The target is major sperm protein from Rhabditida, an order of nematodes; the stretch used here may be one domain of it. In nematode sperm, this protein assembles into the filaments that drive crawling.

Target sequence: MADAPPPEAAGAPPPDAAGGQAVLSIDPPVACVPASGGQSVHQVTNPTGLRLAFKVKSTNNNDYRLKPVYGIVEPSSATAIEITRSAGPPKEDKFVILFKEAPPNSDPATLFKDGTAIGEINLPVNAQ

The binder is a nanobody, a single antibody domain that recognises its target mainly through three loops, CDR1 to CDR3. Its residues are numbered sequentially along the chain.

Starting binder sequence: QVQLQESGGGLVQAGGSLRLSCAASGSTISDYVVDWDRQAPGKQRELVATILPNGVTLYADSVKGRFTISRDNAKNTVYLQMNSLKPEDTAVYYCNAKLWRGPKIVGDYWGQGTQVTVSS

The predicted pose of the binder on its target:
Amino acid sequence: MADAPPPEAAGAPPPDAAGGQAVLSIDPPVACVPASGGQSVHQVTNPTGLRLAFKVKSTNNNDYRLKPVYGIVEPSSATAIEITRSAGPPKEDKFVILFKEAPPNSDPATLFKDGTAIGEINLPVNAQ
Amino acid sequence: QVQLQESGGGLVQAGGSLRLSCAASGSTISDYVVDWDRQAPGKQRELVATILPNGVTLYADSVKGRFTISRDNAKNTVYLQMNSLKPEDTAVYYCNAKLWRGPKIVGDYWGQGTQVTVSS
Repeated sequence: MADAPPPEAAGAPPPDAAGGQAVLSIDPPVACVPASGGQSVHQVTNPTGLRLAFKVKSTNNNDYRLKPVYGIVEPSSATAIEITRSAGPPKEDKFVILFKEAPPNSDPATLFKDGTAIGEINLPVNAQ
Repeated sequence: QVQLQESGGGLVQAGGSLRLSCAASGSTISDYVVDWDRQAPGKQRELVATILPNGVTLYADSVKGRFTISRDNAKNTVYLQMNSLKPEDTAVYYCNAKLWRGPKIVGDYWGQGTQVTVSS
């Protein structure tokens, strides 16, 4: 059963939702991990000619380890994110993946210190 | 399968404007991720702007606020409107169209390029 919720939420659209469409895509689009612990691996695809840096934020830093937390997706390429969950009670969480342009030879962790991003995508987490 | 022809380049004074066109034949351009790239002499080719099939646009930081990428589906053409031009915008500008199937590129096509020269 495809149990991803509809992409829209009730209420006013966010300011950055013009068109309502992500630049980066992520597959699988939901992280399914056992509440007892496990790993989920996701491909983040950058279809643009722009070199993009990303930062992954979690609603639950206690139960999840992310590899990497910061990274680069080269133009017209994909890269992997690994999510490892420690054992804990089942709950709903999400990751938010921020992205922005990355100059050549830039450090993505440094790029996000100014608090800016050109967009974001959400990765819902289903821990059962 | 798609052929791309750029036009609209030329010589312009700093502060001026140009509009580049990338006319596509052989396939529907709106199915493609279309980039404008540029290459100045002795430099690496760099992205200028991108338009996705869903209409989302992205720009290199160096051109944000000055350049606009757009698409006219009826004419099967992608445009680059270049305003407030600077001498550092001098380059050959190339149109590129990529067709994606999932995470894979299944088509990757380039135009021949059009020269833009901005004099001080």

The site on the target combines strands and loops. Target residues V23, L50, L52, F99 and I118 offer greasy side chains; Q21, A22 and the run P47 to L50 lie in loops; Q43, T45 and S76 add polar strand positions, and E101 adds a negative charge. In the starting model, binder L58 (CDR2) packs against V23, T48 and L50, V56 (CDR2) against Q21, and W100 (CDR3) against T45, P47 and S76. Binder D35 (CDR1) hydrogen-bonds through its side chain to the backbone of G49. Binder D61, in the framework, hydrogen-bonds through its backbone to E101, although the two carry like charges.

Nothing here has been tested at the bench: the structures, and every effect on binding, are model predictions. Each variant is compared with the baseline, the best design so far.

Problem: Explain how L58K+Y59R, two neighbouring mutations in CDR2, changes binding to the target.

Solution: It is predicted to erode binding, so the baseline stays. L58 sits against the target's V23, T48 and L50, while Y59 only grazes L50 and E101. The model finds no dependable pose for the variant, so its new contacts can't be read. A likely reason is that K58 brings a charge to a largely greasy patch.

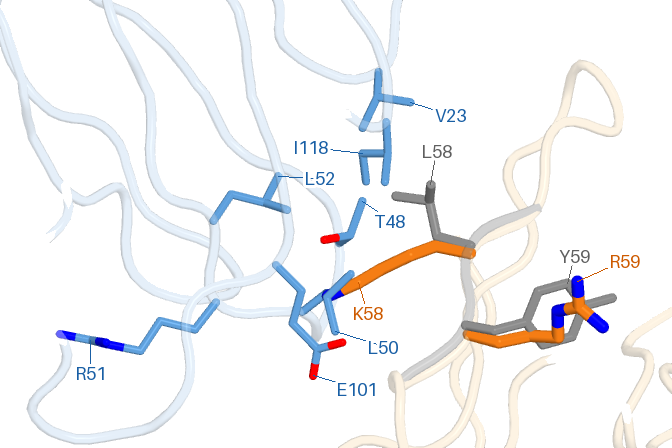
L58K+Y59R laid onto the earlier design's pose, near target residues V23, T48, L50, R51, L52, E101 and I118; old side chains are gray, new ones orange and target residues blue. Here and below, any dashes link polar atoms that lie close in one sampled model; only those that persist from model to model count as bonds in the text.

Problem: Determine whether the V56N+Y59Q variant, again in CDR2, retains, exceeds or falls short of the binding of the baseline.

Solution: It is predicted to exceed it, and becomes the new baseline. V56 packs against the target's Q21; N56 instead hydrogen-bonds through its side chain to the backbone of A22. Q59 still grazes L50 but no longer E101. The pose shifts, and L58 trades T48 for L52. The polar N56 probably helps by making a bond valine cannot, though the two mutations are not separated.

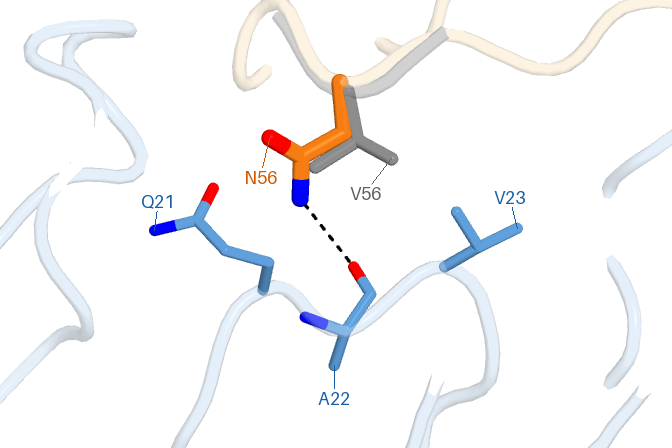
V56N, with the old binder laid onto the new pose, near target residues Q21, A22 and V23.

Problem: How does D35S+Q59F, one mutation in CDR1 and one in CDR2, alter the way the binder recognises the target?

Solution: Recognition is predicted to worsen by a large margin, and the baseline is kept. D35 bonds through its side chain to the backbone of the target's G49, and Q59 lightly touches L50. The variant has no reliable pose to compare. S35 is shorter and uncharged, so it may fail to replace the aspartate's bond, but F59 could be equally to blame.

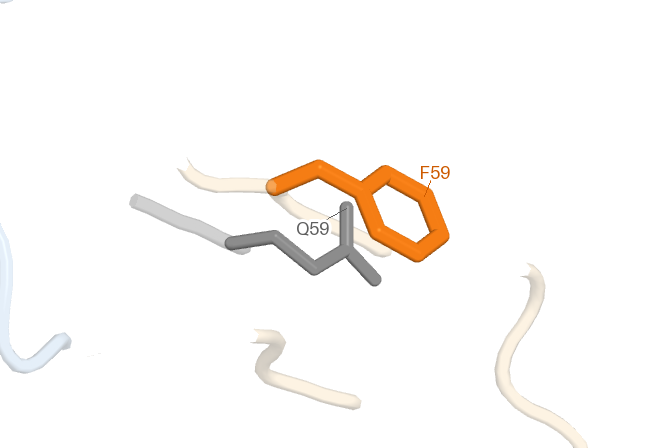
Q59F, with no target residue close enough to be drawn.

Problem: I'd welcome your opinion on whether L58F, a single mutation in CDR2, pushes the affinity of the binder up or down.

Solution: Down, and far down, by prediction; the baseline is unchanged. L58 now packs against the target's V23, L52 and I118. With F58 the model settles on no trustworthy pose. Both side chains are greasy, so size is the likelier problem: the larger aromatic ring may not fit.

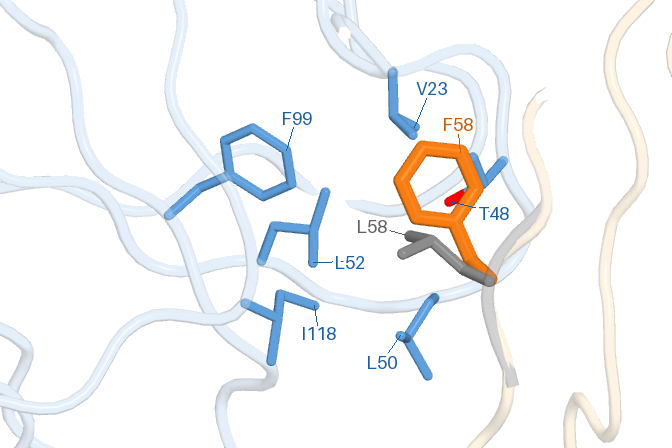
L58F laid onto the earlier design's pose, near target residues V23, T48, L50, L52, F99 and I118.

Problem: Hypothetically, would T57A, in CDR2, make this binder worse at binding the target or better?

Solution: Better, by prediction, and A57 is carried forward. T57 only brushes the target's V23, whereas A57 hydrogen-bonds through its backbone to Q21. The pose shifts, and L58 loses its contact with L52. The smaller side chain may let the backbone come close enough to bond.

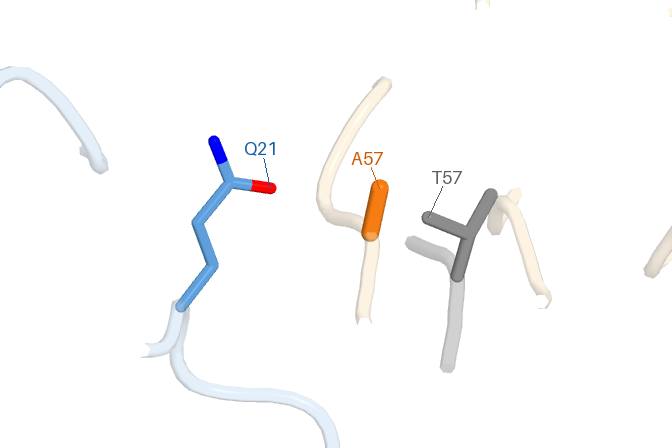
T57A, near target residue Q21.

Problem: Explain how G55I, in CDR2, changes binding to the target.

Solution: It is predicted to erode binding severely, so the baseline keeps its glycine. G55 lightly touches the target's Q21, and I55 has no lasting contact with the target at all. Glycine has no side chain, so the bulk of isoleucine is the probable obstacle.

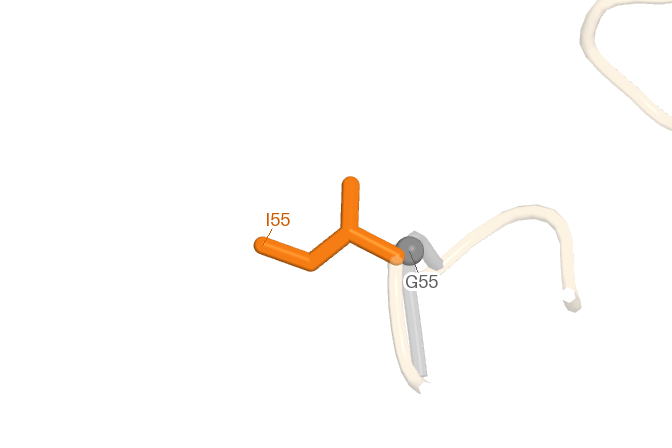
G55I, with the old binder laid onto the new pose and no target residue close enough to be drawn.

Problem: Determine whether the A57V variant retains, exceeds or falls short of the binding of the baseline.

Solution: It is predicted to fall short, and A57 stays. V57 keeps the backbone hydrogen bond to the target's Q21. The shifted pose even adds packing from L58 to T48 and L52, and from K98 to S76. The contacts therefore don't explain the loss; extra bulk at this position is a possible cause.

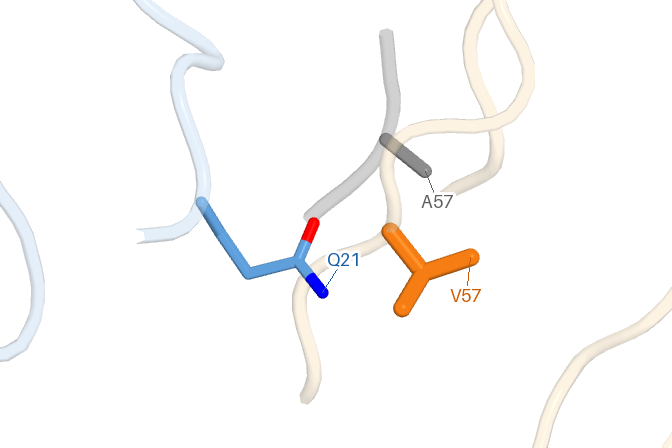
A57V, near target residue Q21.

Problem: How does W100F+V106T, both in CDR3, alter the way the binder recognises the target?

Solution: Recognition is predicted to worsen, and the baseline stands. W100 packs against the target's T45, P47 and S76; F100, a smaller aromatic, keeps P47 and S76 but loses T45. Neither V106 nor T106 has a steady contact with the target. The lost packing may matter, but this pair cannot say which mutation does the harm.

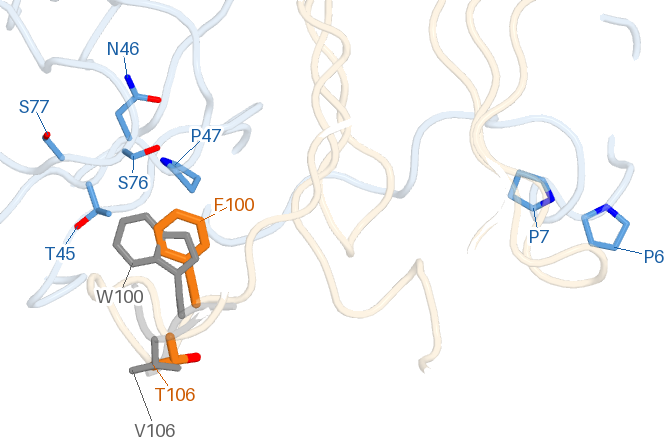
W100F+V106T, near target residues P6, P7, T45, N46, P47, S76 and S77.

Problem: I'd welcome your opinion on whether L99A, in CDR3, pushes the affinity of the binder up or down.

Solution: Down, by prediction, so L99 remains in the baseline. Neither the leucine nor the alanine holds a steady contact with the target, so the interface offers no explanation. Leucine's greater greasy bulk may matter within the binder itself, but that is only a guess.

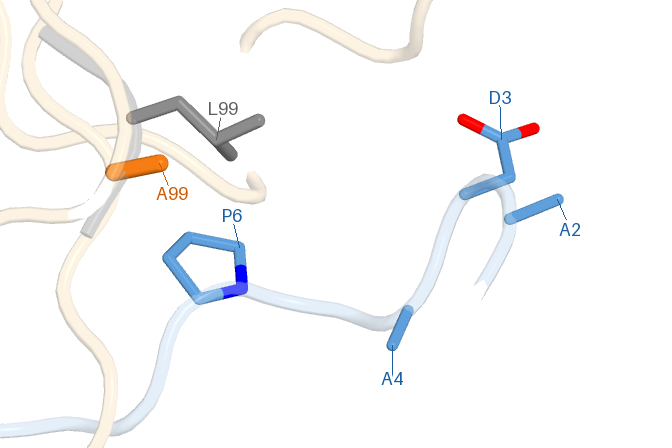
L99A, near target residues A2, D3, A4 and P6.

Problem: Hypothetically, would L58I, in CDR2, make this binder worse at binding the target or better?

Solution: Better, by prediction, and I58 joins the baseline. L58 packs against the target's V23, L50 and I118; I58 keeps all three and adds T48. As the pose shifts, T50 gains a side-chain hydrogen bond to the backbone of G49, while D35 loses its own. Isoleucine is as greasy as leucine but differently branched, which may suit this patch better.

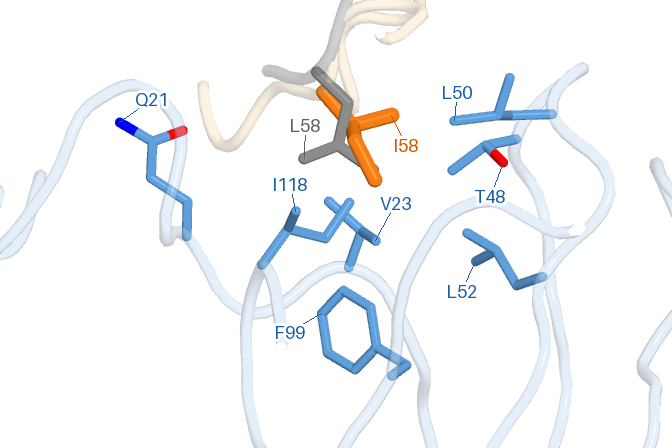
L58I, near target residues Q21, V23, T48, L50, L52, F99 and I118.

Problem: Explain how I105P, in CDR3, changes binding to the target.

Solution: It is predicted to erode binding, and I105 is retained. The isoleucine makes a light contact with the target's S76, and P105 makes none that lasts. Proline is smaller and more rigid, which may cost the loop this touch.

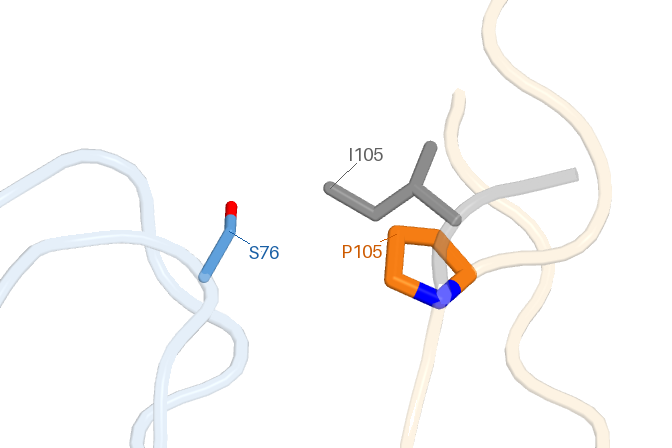
I105P, near target residue S76.

Problem: Determine whether the W100F variant, now a single mutation, retains, exceeds or falls short of the binding of the baseline.

Solution: It is predicted roughly to retain it, so the baseline does not change. F100 still packs against the target's P47 and S76 but gives up T45, and the pose shifts. Apparently an aromatic ring of either size serves here, and the T45 contact is dispensable.

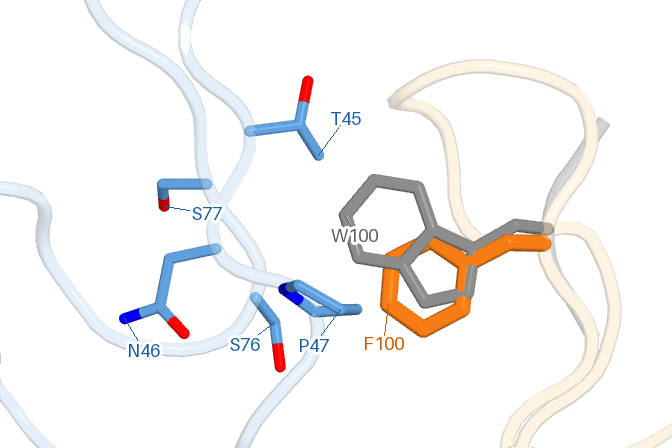
W100F, near target residues T45, N46, P47, S76 and S77.

Problem: How does I58M+P103F, one mutation in CDR2 and one in CDR3, alter the way the binder recognises the target?

Solution: Recognition is predicted to worsen greatly, and the baseline holds. M58 loses the target's T48 but gains L52 and F99, and F103 newly packs against Q43 and T45. D35 regains its bond to the backbone of G49 while T50 loses its own. With so much contact gained, the contacts don't explain the result, nor is either mutation singled out.

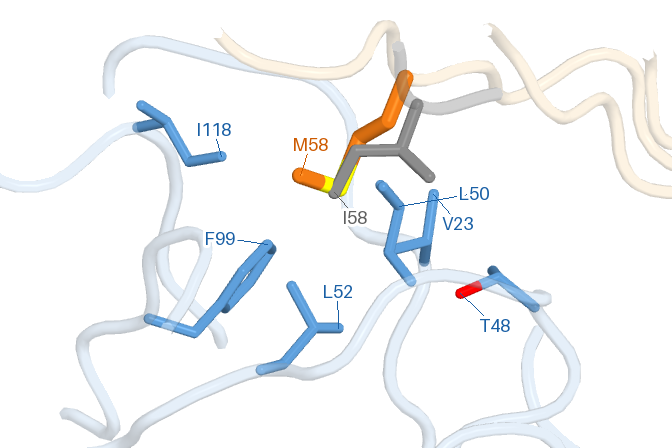
I58M, near target residues V23, T48, L50, L52, F99 and I118.

Problem: I'd welcome your opinion on whether D35G+N56P, in CDR1 and CDR2, pushes the affinity of the binder up or down.

Solution: Down, by a large predicted margin; the baseline survives. D35 only grazes the target's G49 by now, and G35 does not touch the target steadily. N56 packs against Q21 and bonds to the backbone of A22; P56 merely packs against A22. L52 gains packing on P13 in the shifted pose. Proline's side chain cannot hydrogen-bond, a probable part of the loss, though G35 may contribute.

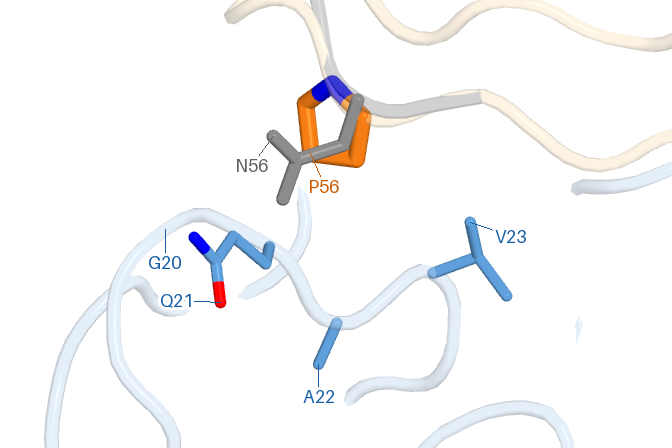
N56P, with the old binder laid onto the new pose, near target residues G20, Q21, A22 and V23.

Problem: Hypothetically, would N54Y+W100F, in CDR2 and CDR3, make this binder worse at binding the target or better?

Solution: Worse, by prediction, so neither mutation is kept. N54 hardly meets the target's E8, yet Y54 packs against P6, A12, P13, P14 and P15 and bonds through its side chain to the backbone of P7 and E8. Binder L52 and P53 also gain packing, on P13 and A12, and F100 adds G11 to P47 and S76. More contact does not bring better predicted binding, and the model doesn't show why. Since W100F alone is nearly neutral, suspicion falls on N54Y or on the pairing.

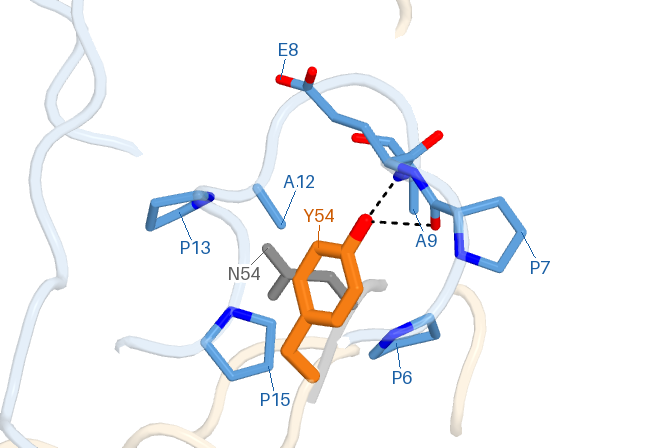
N54Y, near target residues P6, P7, E8, A9, A12, P13 and P15.

Problem: Explain how W100F+D108Q, both in CDR3, changes binding to the target.

Solution: It is predicted to boost binding, and both mutations enter the baseline. F100 packs against the target's P47 and S76, without T45. Neither D108 nor Q108 steadily touches the target, but the pose shifts: K98 gains side-chain hydrogen bonds to S76 and the backbone of P47, and P103 packs against Q43. W100F alone makes little difference on this same baseline, so D108Q, which removes a negative charge, or the combination probably matters.

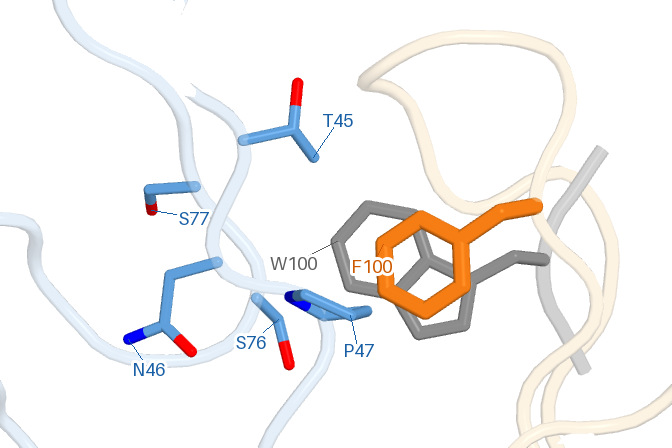
W100F, near target residues T45, N46, P47, S76 and S77.

Problem: Determine whether the I58L+P103L variant, in CDR2 and CDR3, retains, exceeds or falls short of the binding of the baseline.

Solution: It is predicted to fall far short, and the baseline remains. L58 gains the target's L52 but loses T48 and F99, while L103 swaps Q43 for T45 and A78. T50 loses its bond to the backbone of G49, and A57 its backbone bond to Q21. Losing those two bonds may account for part of the drop, but the mutations are not separated.

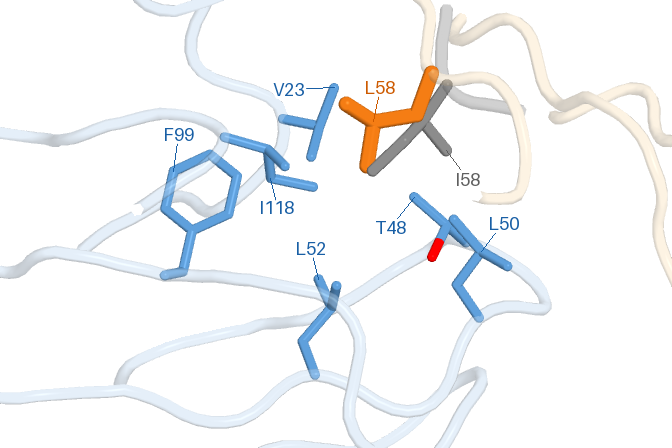
I58L, near target residues V23, T48, L50, L52, F99 and I118.

The best design overall is therefore the W100F+D108Q variant, which also carries V56N, T57A, L58I and Y59Q. It is predicted to bind far better than the starting binder.

Best design sequence: QVQLQESGGGLVQAGGSLRLSCAASGSTISDYVVDWDRQAPGKQRELVATILPNGNAIQADSVKGRFTISRDNAKNTVYLQMNSLKPEDTAVYYCNAKLFRGPKIVGQYWGQGTQVTVSS

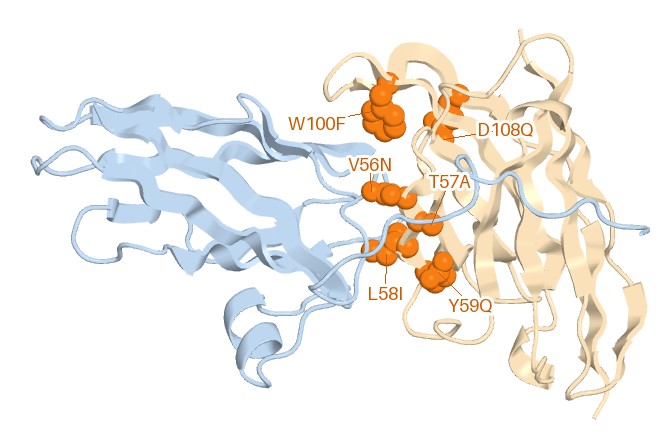
The whole final complex, with the target pale blue, the binder pale orange and the side chains that differ from the start shown as orange spheres.

What does this target want from a binder? The predictions favor a compact, greasy side chain at binder position 58, facing V23, T48, L50, F99 and I118. Isoleucine does best there; phenylalanine alone is far worse, and lysine, methionine and leucine fare badly in paired variants. Beside it, position 57 favors small alanine over threonine or valine, position 55 favors glycine over isoleucine, and position 56 favors a polar asparagine that can reach the backbone of A22.

In CDR3, position 100 needs an aromatic side chain against P47 and S76, and K98 adds hydrogen bonds there. Keeping I105 and L99 is favored too, as is P103, though its replacements were tried only alongside changes at 58. Keeping D35 also looks prudent, with the same doubt, since its replacements came paired with others. V33, L47 and D61 contribute contacts but were never varied.

What to avoid is charge or an aromatic ring at 58, bulk at 55 and 57, and proline at 105. Above all, extra contacts are no guarantee: several variants gain them and are still predicted to bind worse.